Interviewer: What is the target, and where does the binder sit?

Designer: It is a RelE/ParE family toxin from a type II toxin-antitoxin system in Bacteroidota. The binder, a nanobody, covers a largely hydrophobic helical surface and the neighbouring strands and loops. Every structure and every change in binding here is a prediction, with nothing measured.

Interviewer: The target sequence is: MLYQVVWDIKAKESLRAIYLYIKEASPSAAIMVRKEILNLTASLQKMPERFSTETYLKGSNKEFRSVSLWSYKIIYRIHEQKVRILDIIHTKRNTALIEKLDF

The starting nanobody is: QVQLQESGGGLVQPGGSLRLSCTASESSLIIVNMGWYRQISGKERELVARIGFDPSKTDYSDSVKGRFTITRDNTKNTVYLQMNSLKRGDTAVYYCNARAIDYRDRYSIWGQGTQVTVSS

Predicted starting complex, target first:
């Protein structure tokens, strides 16, 4: 079963900011990091439930998940036949903030 | 916390060889540049060799060109310095340096240094 992977505008903006920041130090590193983020997110078309959920399992009707690559945490949600890429944030951001995300 | 683990220093006769290695311990950082600097007793720390994320982009001080070779394994975040045809003037403390990105922050990280002694 294949899901349609779609990107919210905030996630697109975050990826662009990450790319441009790394490019200031190394264009080749920026190209590689962007490629790996795009490859990982595209892979969510298959078995998108394989990565971590939030730590709290009760009281929410929303299923959202995260996957990390380097210091970047990709926040996404599975709904029907779609995977929505919601944002890319620092992996060490406050866990309570992630638990309080309202999409 | 990021640490650089250096190894490979020691005592060698003139004309001999040593291989230095340096590994960054933290896998969440993007290591954009790595290199080696040295401090000869009584002098300021000076560049020896530097290598970019693209391993074809290298820079050597004039005093080591043709004798030293820097290489990098990006899968292990490890840099190597092959030092051949060593001279007494190469005696120094050798420091690994890495320039890294953590999300959208930049860091310059130094190793503790390893002694290389060339003694006739």
């Amino acid at each position: 079963m294949l899901y349609q992977v779609v990107w919210d505008i905030k996630a697109k903006e975050s990826l662009r900011a990450i790319y441009l920041y790394i490019k200031e130090a190394s264009p080749s590193a920026a190209i590689m990091v962007r490629k790996e983020i795009l490859n990982l997110t595209a892979s969510l078309q298959k078995m998108p439930e394989r990565f971590s959920t939030e730590t709290y399992l009760k009281g929410s009707n929303k299923e959202f998940r995260s996957v990390s690559l380097w210091s970047y945490k990709i926040i996404y949600r599975i709904h029907e036949q779609k995977v929505r890429i919601l944002d890319i944030i620092h992996t060490k951001r406050n866990t309570a903030l992630i638990e309080k995300l309202d999409f | 916390q990021v640490q650089l683990q250096e190894s490979g220093g020691g005592l060698v006769q003139p004309g001999g060889s040593l291989r230095l290695s340096c590994t960054a311990s933290e896998s969440s950082l993007i290591i954009v540049n790595m290199g080696w600097y040295r401090q000869i007793s009584g002098k300021e720390r000076e560049l020896v060799a530097r290598i970019g994320f693209d391993p074809s982009k290298t820079d050597y001080s004039d005093s080591v060109k043709g004798r030293f070779t820097i290489t990098r394994d990006n899968t292990k975040n490890t840099v190597y310095l092959q030092m051949n045809s060593l001279k007494r003037g190469d005696t120094a403390v050798y420091y690994c340096n890495a320039r890294a990105i953590d999300y959208r922050d930049r860091y310059s990280i130094w190793g503790q240094g390893t002694q290389v002694t060339v003694s006739s």

How do they meet?

Designer: Numbering runs sequentially along each chain, without an antibody scheme. In CDR1, I30 nestles among target I22, V33, W70 and Y72. CDR2's F53 lies against target S28, A29 and M32. CDR3 stretches from target Y21 and I22 across to S71, Y72, I89 and H90.

Interviewer: The first round is L29Y/D54T. What happens?

Designer: Predicted binding is far weaker. Originally, CDR1's L29 only grazes target W70, and CDR2's D54 grazes target S28. The variant cannot be placed reliably, and neither edit can be blamed alone.

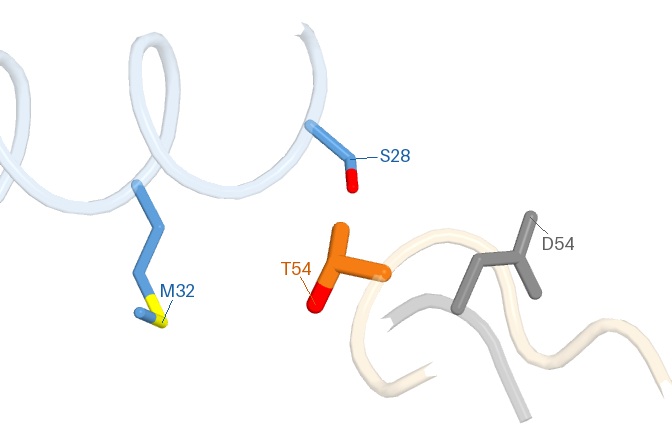
D54T beside target S28 and M32, with the old side chain gray, the new one orange and target residues blue. Each close-up shows one of several predicted models, with close polar atoms joined by dashes; only those that persist from model to model count as bonds in the text.

Interviewer: What about D102Y/Y107L, in CDR3?

Designer: This design is more likely to bind, by the model, and becomes the best design so far. Binder D102 hydrogen-bonds to target S71 and H90, whereas tyrosine rests against both. Binder position 107 has no consistent contact either way. The added packing may help, but this round cannot separate the edits.

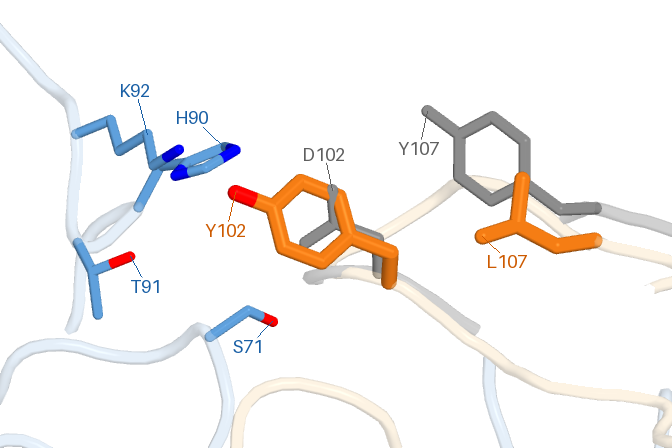
D102Y/Y107L with target S71, H90, T91 and K92.

Interviewer: And S28Y, in CDR1?

Designer: Predicted binding is about the same, so serine stays. Both residues hydrogen-bond to target S71, backbone to backbone, which needs no particular side chain. Tyrosine also reaches target R93, without evident benefit.

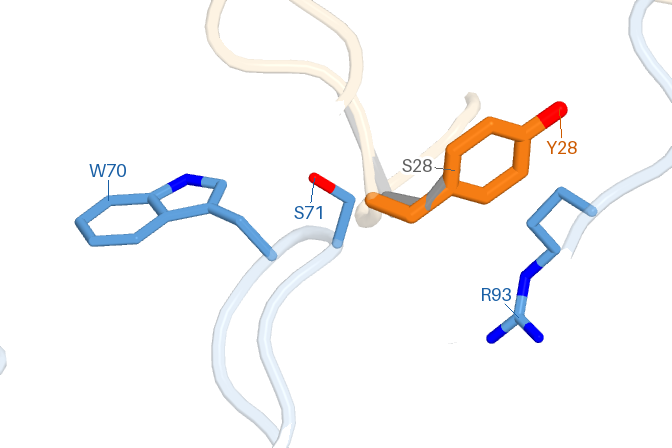
S28Y with target W70, S71 and R93, the old binder overlaid on the new pose.

Interviewer: How does S27R/D54V fare?

Designer: It is less likely to bind, by the model, and is dropped. CDR1 position 27 brushes target W70 either way. In CDR2, valine gains a backbone hydrogen bond to target S28 and packs against S28, A29 and M32. But the nanobody shifts: its I101 and R106 gain target A25, while its I30, V32 and F53 lose target Y72, A25 and S28, respectively. Those losses may outweigh the gains.

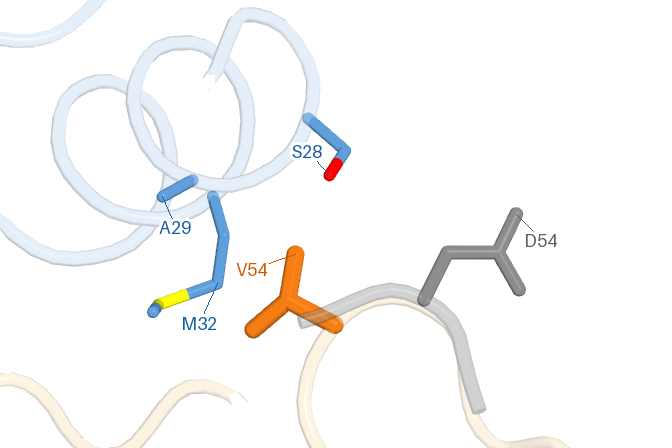
D54V with target S28, A29 and M32.

Interviewer: What does R104I do in CDR3?

Designer: Predicted binding is weaker, so arginine remains. Both residues lean on target Y21 and hydrogen-bond to it through their backbone, so the contacts leave the difference unexplained.

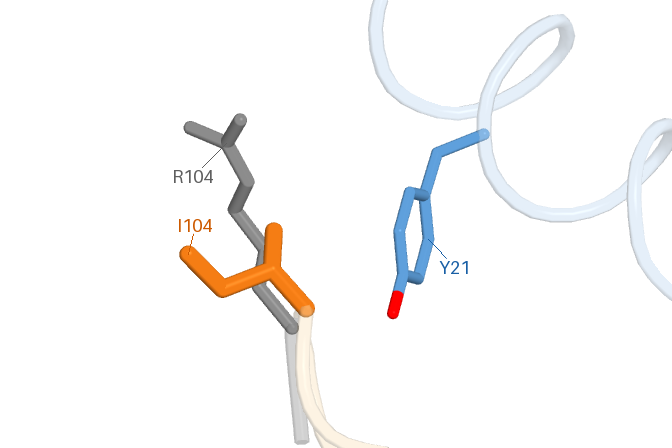
R104I with target Y21, the old binder overlaid on the new pose.

Interviewer: And next door, D105S?

Designer: Predicted binding is stronger, and the edit joins D102Y/Y107L in the best design so far. Aspartate's backbone hydrogen bond to target Y21 gives way to serine's contact with target L101. A small, neutral residue may suit that hydrophobic neighbour better than a charge does.

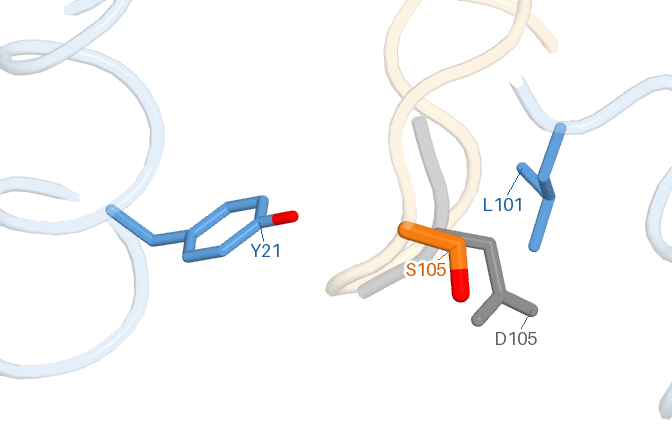
D105S with target Y21 and L101, the old binder overlaid on the new pose.

Interviewer: What comes of Y102D/R104F?

Designer: By the model, it is about as likely to bind as the best design so far, and it is not kept. Binder Y102, which by now lies against target S71, H90 and L97, becomes an aspartate hydrogen-bonded to S71. Phenylalanine retains arginine's contacts with target Y21 and adds A17 and I18. A loss and a gain could be cancelling.

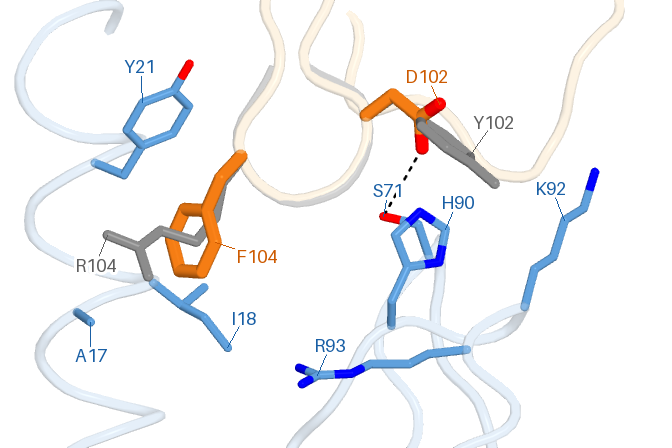
Y102D/R104F with target A17, I18, Y21, S71 and H90.

Interviewer: And Y102D alone?

Designer: Predicted binding is far weaker, so tyrosine stays. Aspartate hydrogen-bonds to target H90 and forms a salt bridge with target K92, but the ring's packing is gone and the pose moves. Binder Y103 loses its backbone hydrogen bonds to target S71 and Y72, and binder V32 loses target A25. New contacts, including backbone bonds to target H90 and Y21, apparently cannot compensate.

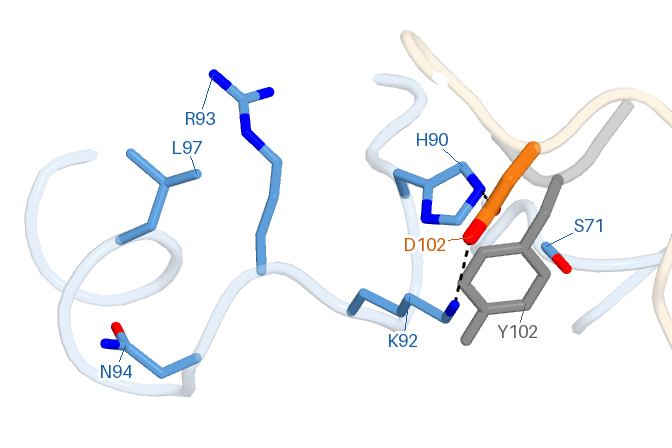
Y102D with target S71, H90, K92 and L97.

Interviewer: Further along CDR3, what about L107E?

Designer: The nanobody is far less likely to bind, by the model, and leucine is retained. In the best design so far, it touches target L101; with glutamate, no dependable pose emerges. Putting a charge against that nonpolar side chain is plausibly costly.

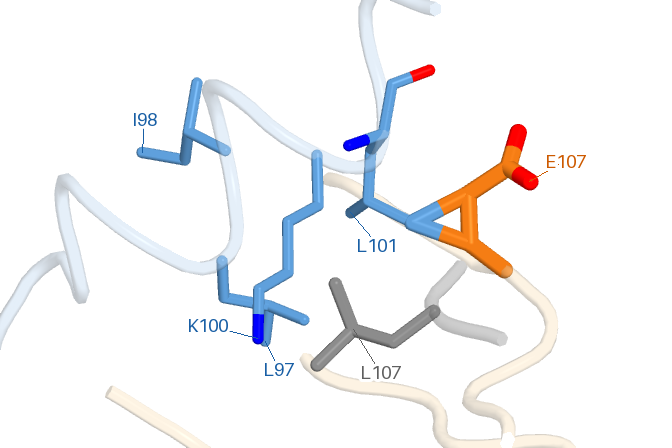
L107E with target L97, I98, K100 and L101.

Interviewer: How does R104F do alone?

Designer: Predicted binding is stronger, and the edit is carried forward. The packing and backbone bond with target Y21 persist, while the ring also covers target A17 and I18, probably burying more hydrophobic helix surface. Binder Y103 gains a hydrogen bond to the backbone of target H90 too. This supports the idea that R104F offsets Y102D when they are paired.

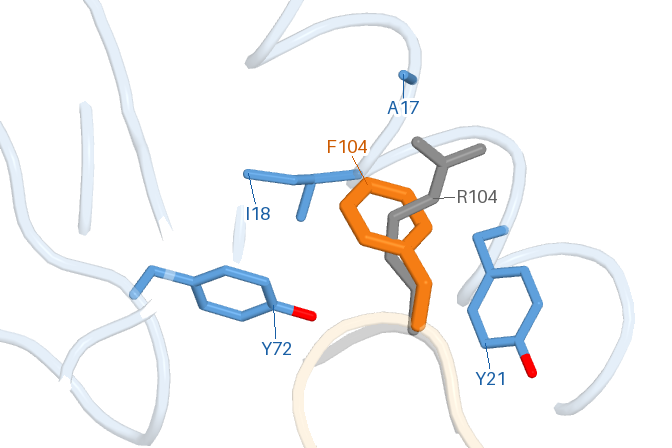
R104F with target A17, I18, Y21 and Y72.

Interviewer: Back in CDR1, what follows from I30Q?

Designer: Predicted binding is much weaker, so the edit is discarded. Isoleucine fits among target I22, V33, W70 and Y72, while the variant has no trustworthy placement. Glutamine's polar amide is probably ill suited to such greasy surroundings.

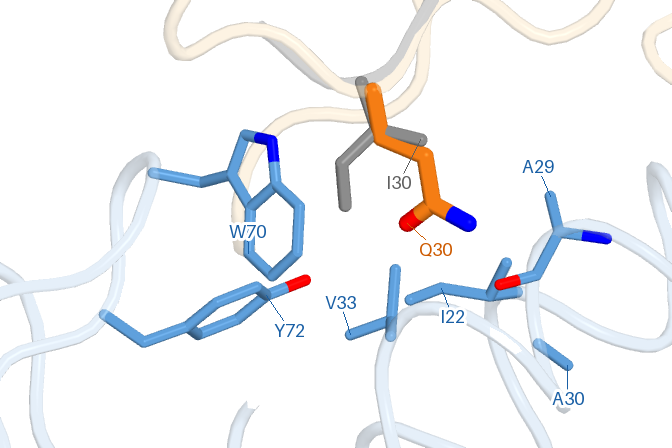
I30Q with target I22, V33, W70 and Y72, the variant overlaid on the earlier pose.

Interviewer: And D54Q/I101L?

Designer: That pair is far less likely to bind, by the model, and is set aside. Beforehand, binder D54 skims target S28, and CDR3's I101 presses against target Y21 and I22. Afterwards, the pose is uncertain. Leucine's different branching might fit poorly, but glutamine could also be responsible.

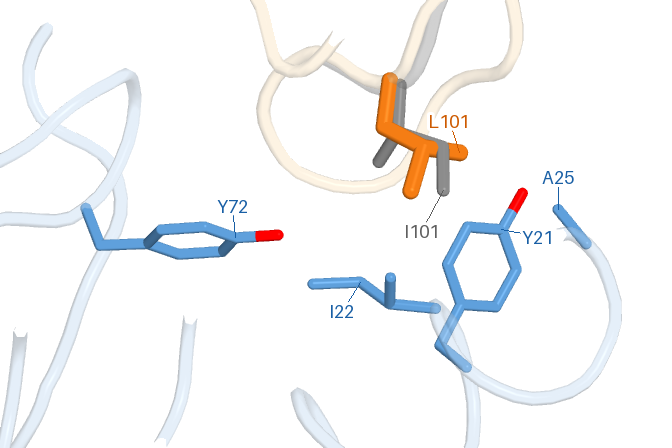
I101L with target Y21, I22, A25 and Y72, the variant overlaid on the earlier pose.

Interviewer: What happens with F104D?

Designer: Predicted binding is far weaker, and phenylalanine stays. Aspartate preserves the backbone bond to target Y21 but gives up the packing on A17, I18 and Y21. As the pose shifts, binder R106 gains a hydrogen bond to target Y21's backbone, while binder Y103 loses its bonds to target Y72 and H90. The helical patch seems to need nonpolar cover.

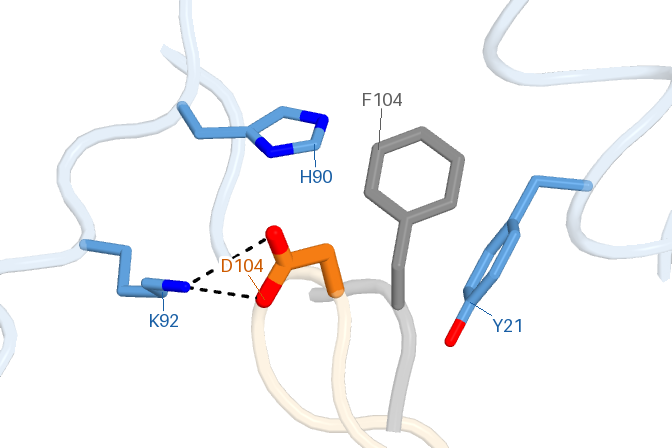
F104D with target Y21, H90 and K92, the old binder overlaid on the new pose.

Interviewer: What does S28Y do on the current design?

Designer: Again predicted binding is essentially unchanged, and serine is kept. The backbone bond to target S71 survives, and this time the ring adds no contact.

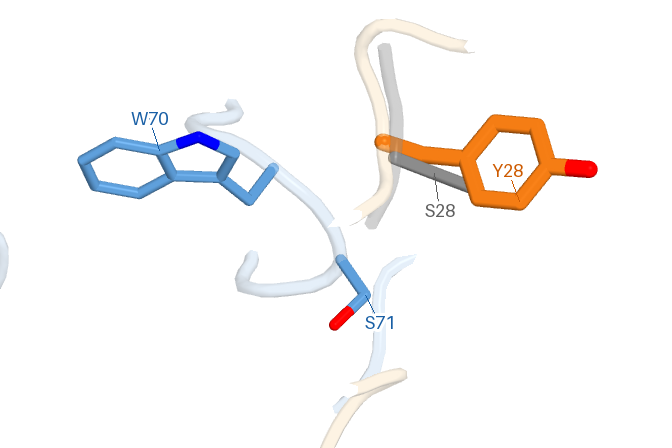
S28Y with target W70 and S71.

Interviewer: And Y102E?

Designer: It is about equally likely to bind, by the model, so tyrosine remains. Glutamate maintains the packing against target S71 and H90 and adds a hydrogen bond to H90. Since it shares aspartate's charge but is one carbon longer, reach and packing may matter more here than an aromatic ring.

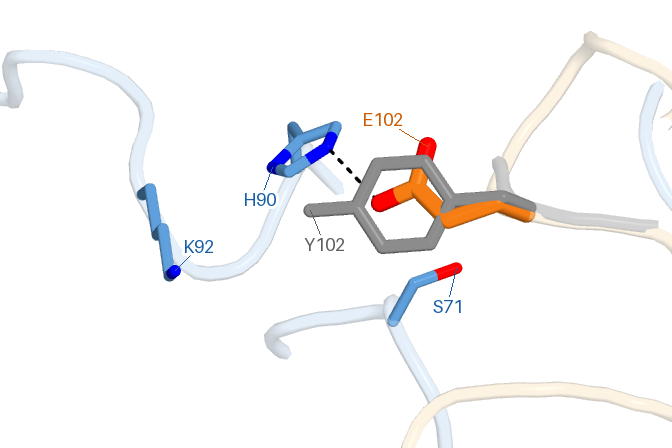
Y102E with target S71, H90 and K92.

Interviewer: How about F104Y?

Designer: Predicted binding is weaker, and the edit is not adopted. Both rings contact target A17, I18 and Y21, with the same backbone bond, so the contacts offer no explanation. Perhaps the hydroxyl is partly buried without a partner.

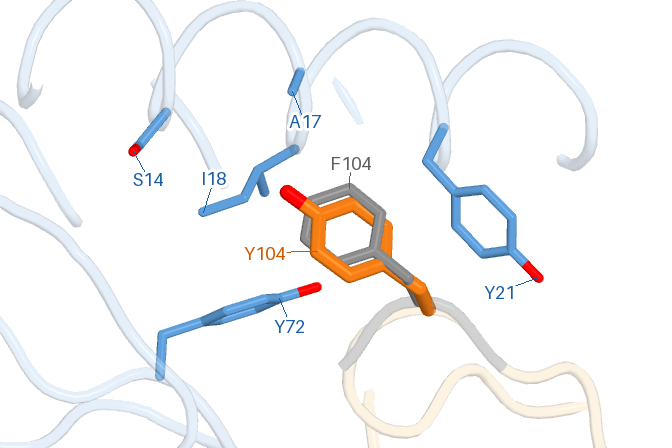
F104Y with target S14, A17, I18, Y21 and Y72.

Interviewer: Which design is best overall?

Designer: The one carrying D102Y/R104F/D105S/Y107L. Its predicted binding is far stronger than the starting design's, and its interface is modelled with confidence.

Its sequence is: QVQLQESGGGLVQPGGSLRLSCTASESSLIIVNMGWYRQISGKERELVARIGFDPSKTDYSDSVKGRFTITRDNTKNTVYLQMNSLKRGDTAVYYCNARAIYYFSRLSIWGQGTQVTVSS

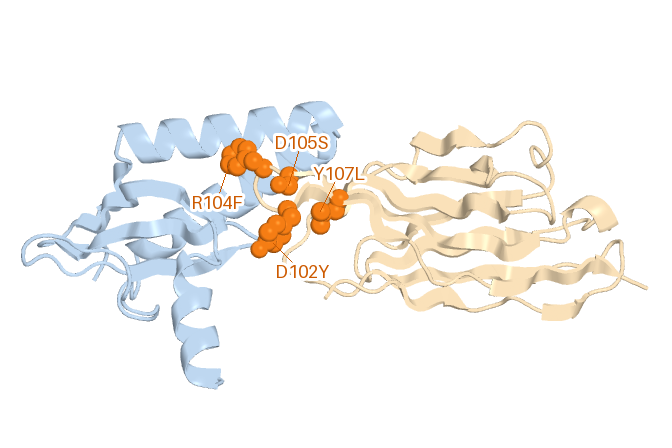
The final complex, with the target pale blue, the binder pale orange and side chains that differ from the start as orange spheres.

Interviewer: So what does this target want from a binder?

Designer: The predictions favor hydrophobic cover for its helices: isoleucine at binder position 30 and phenylalanine at 104, alongside V32, F53 and I101, whose individual contributions are untested. Binder Y103 lies against the strands, with hydrogen bonds to target S71, Y72 and H90, and binder R106 forms a salt bridge with target E24.

At binder position 102, they favor a side chain long enough to pack against target S71 and H90, either tyrosine or glutamate. Small, neutral serine is preferred to aspartate at 105, and leucine to glutamate at 107. Binder position 28 works through its backbone and accepts serine or tyrosine.

The predictions argue against glutamine at 30, aspartate at 102, and isoleucine, tyrosine or especially aspartate at 104. Replacing binder D54 also deserves caution: predicted binding is weaker each time, though always with a second edit present.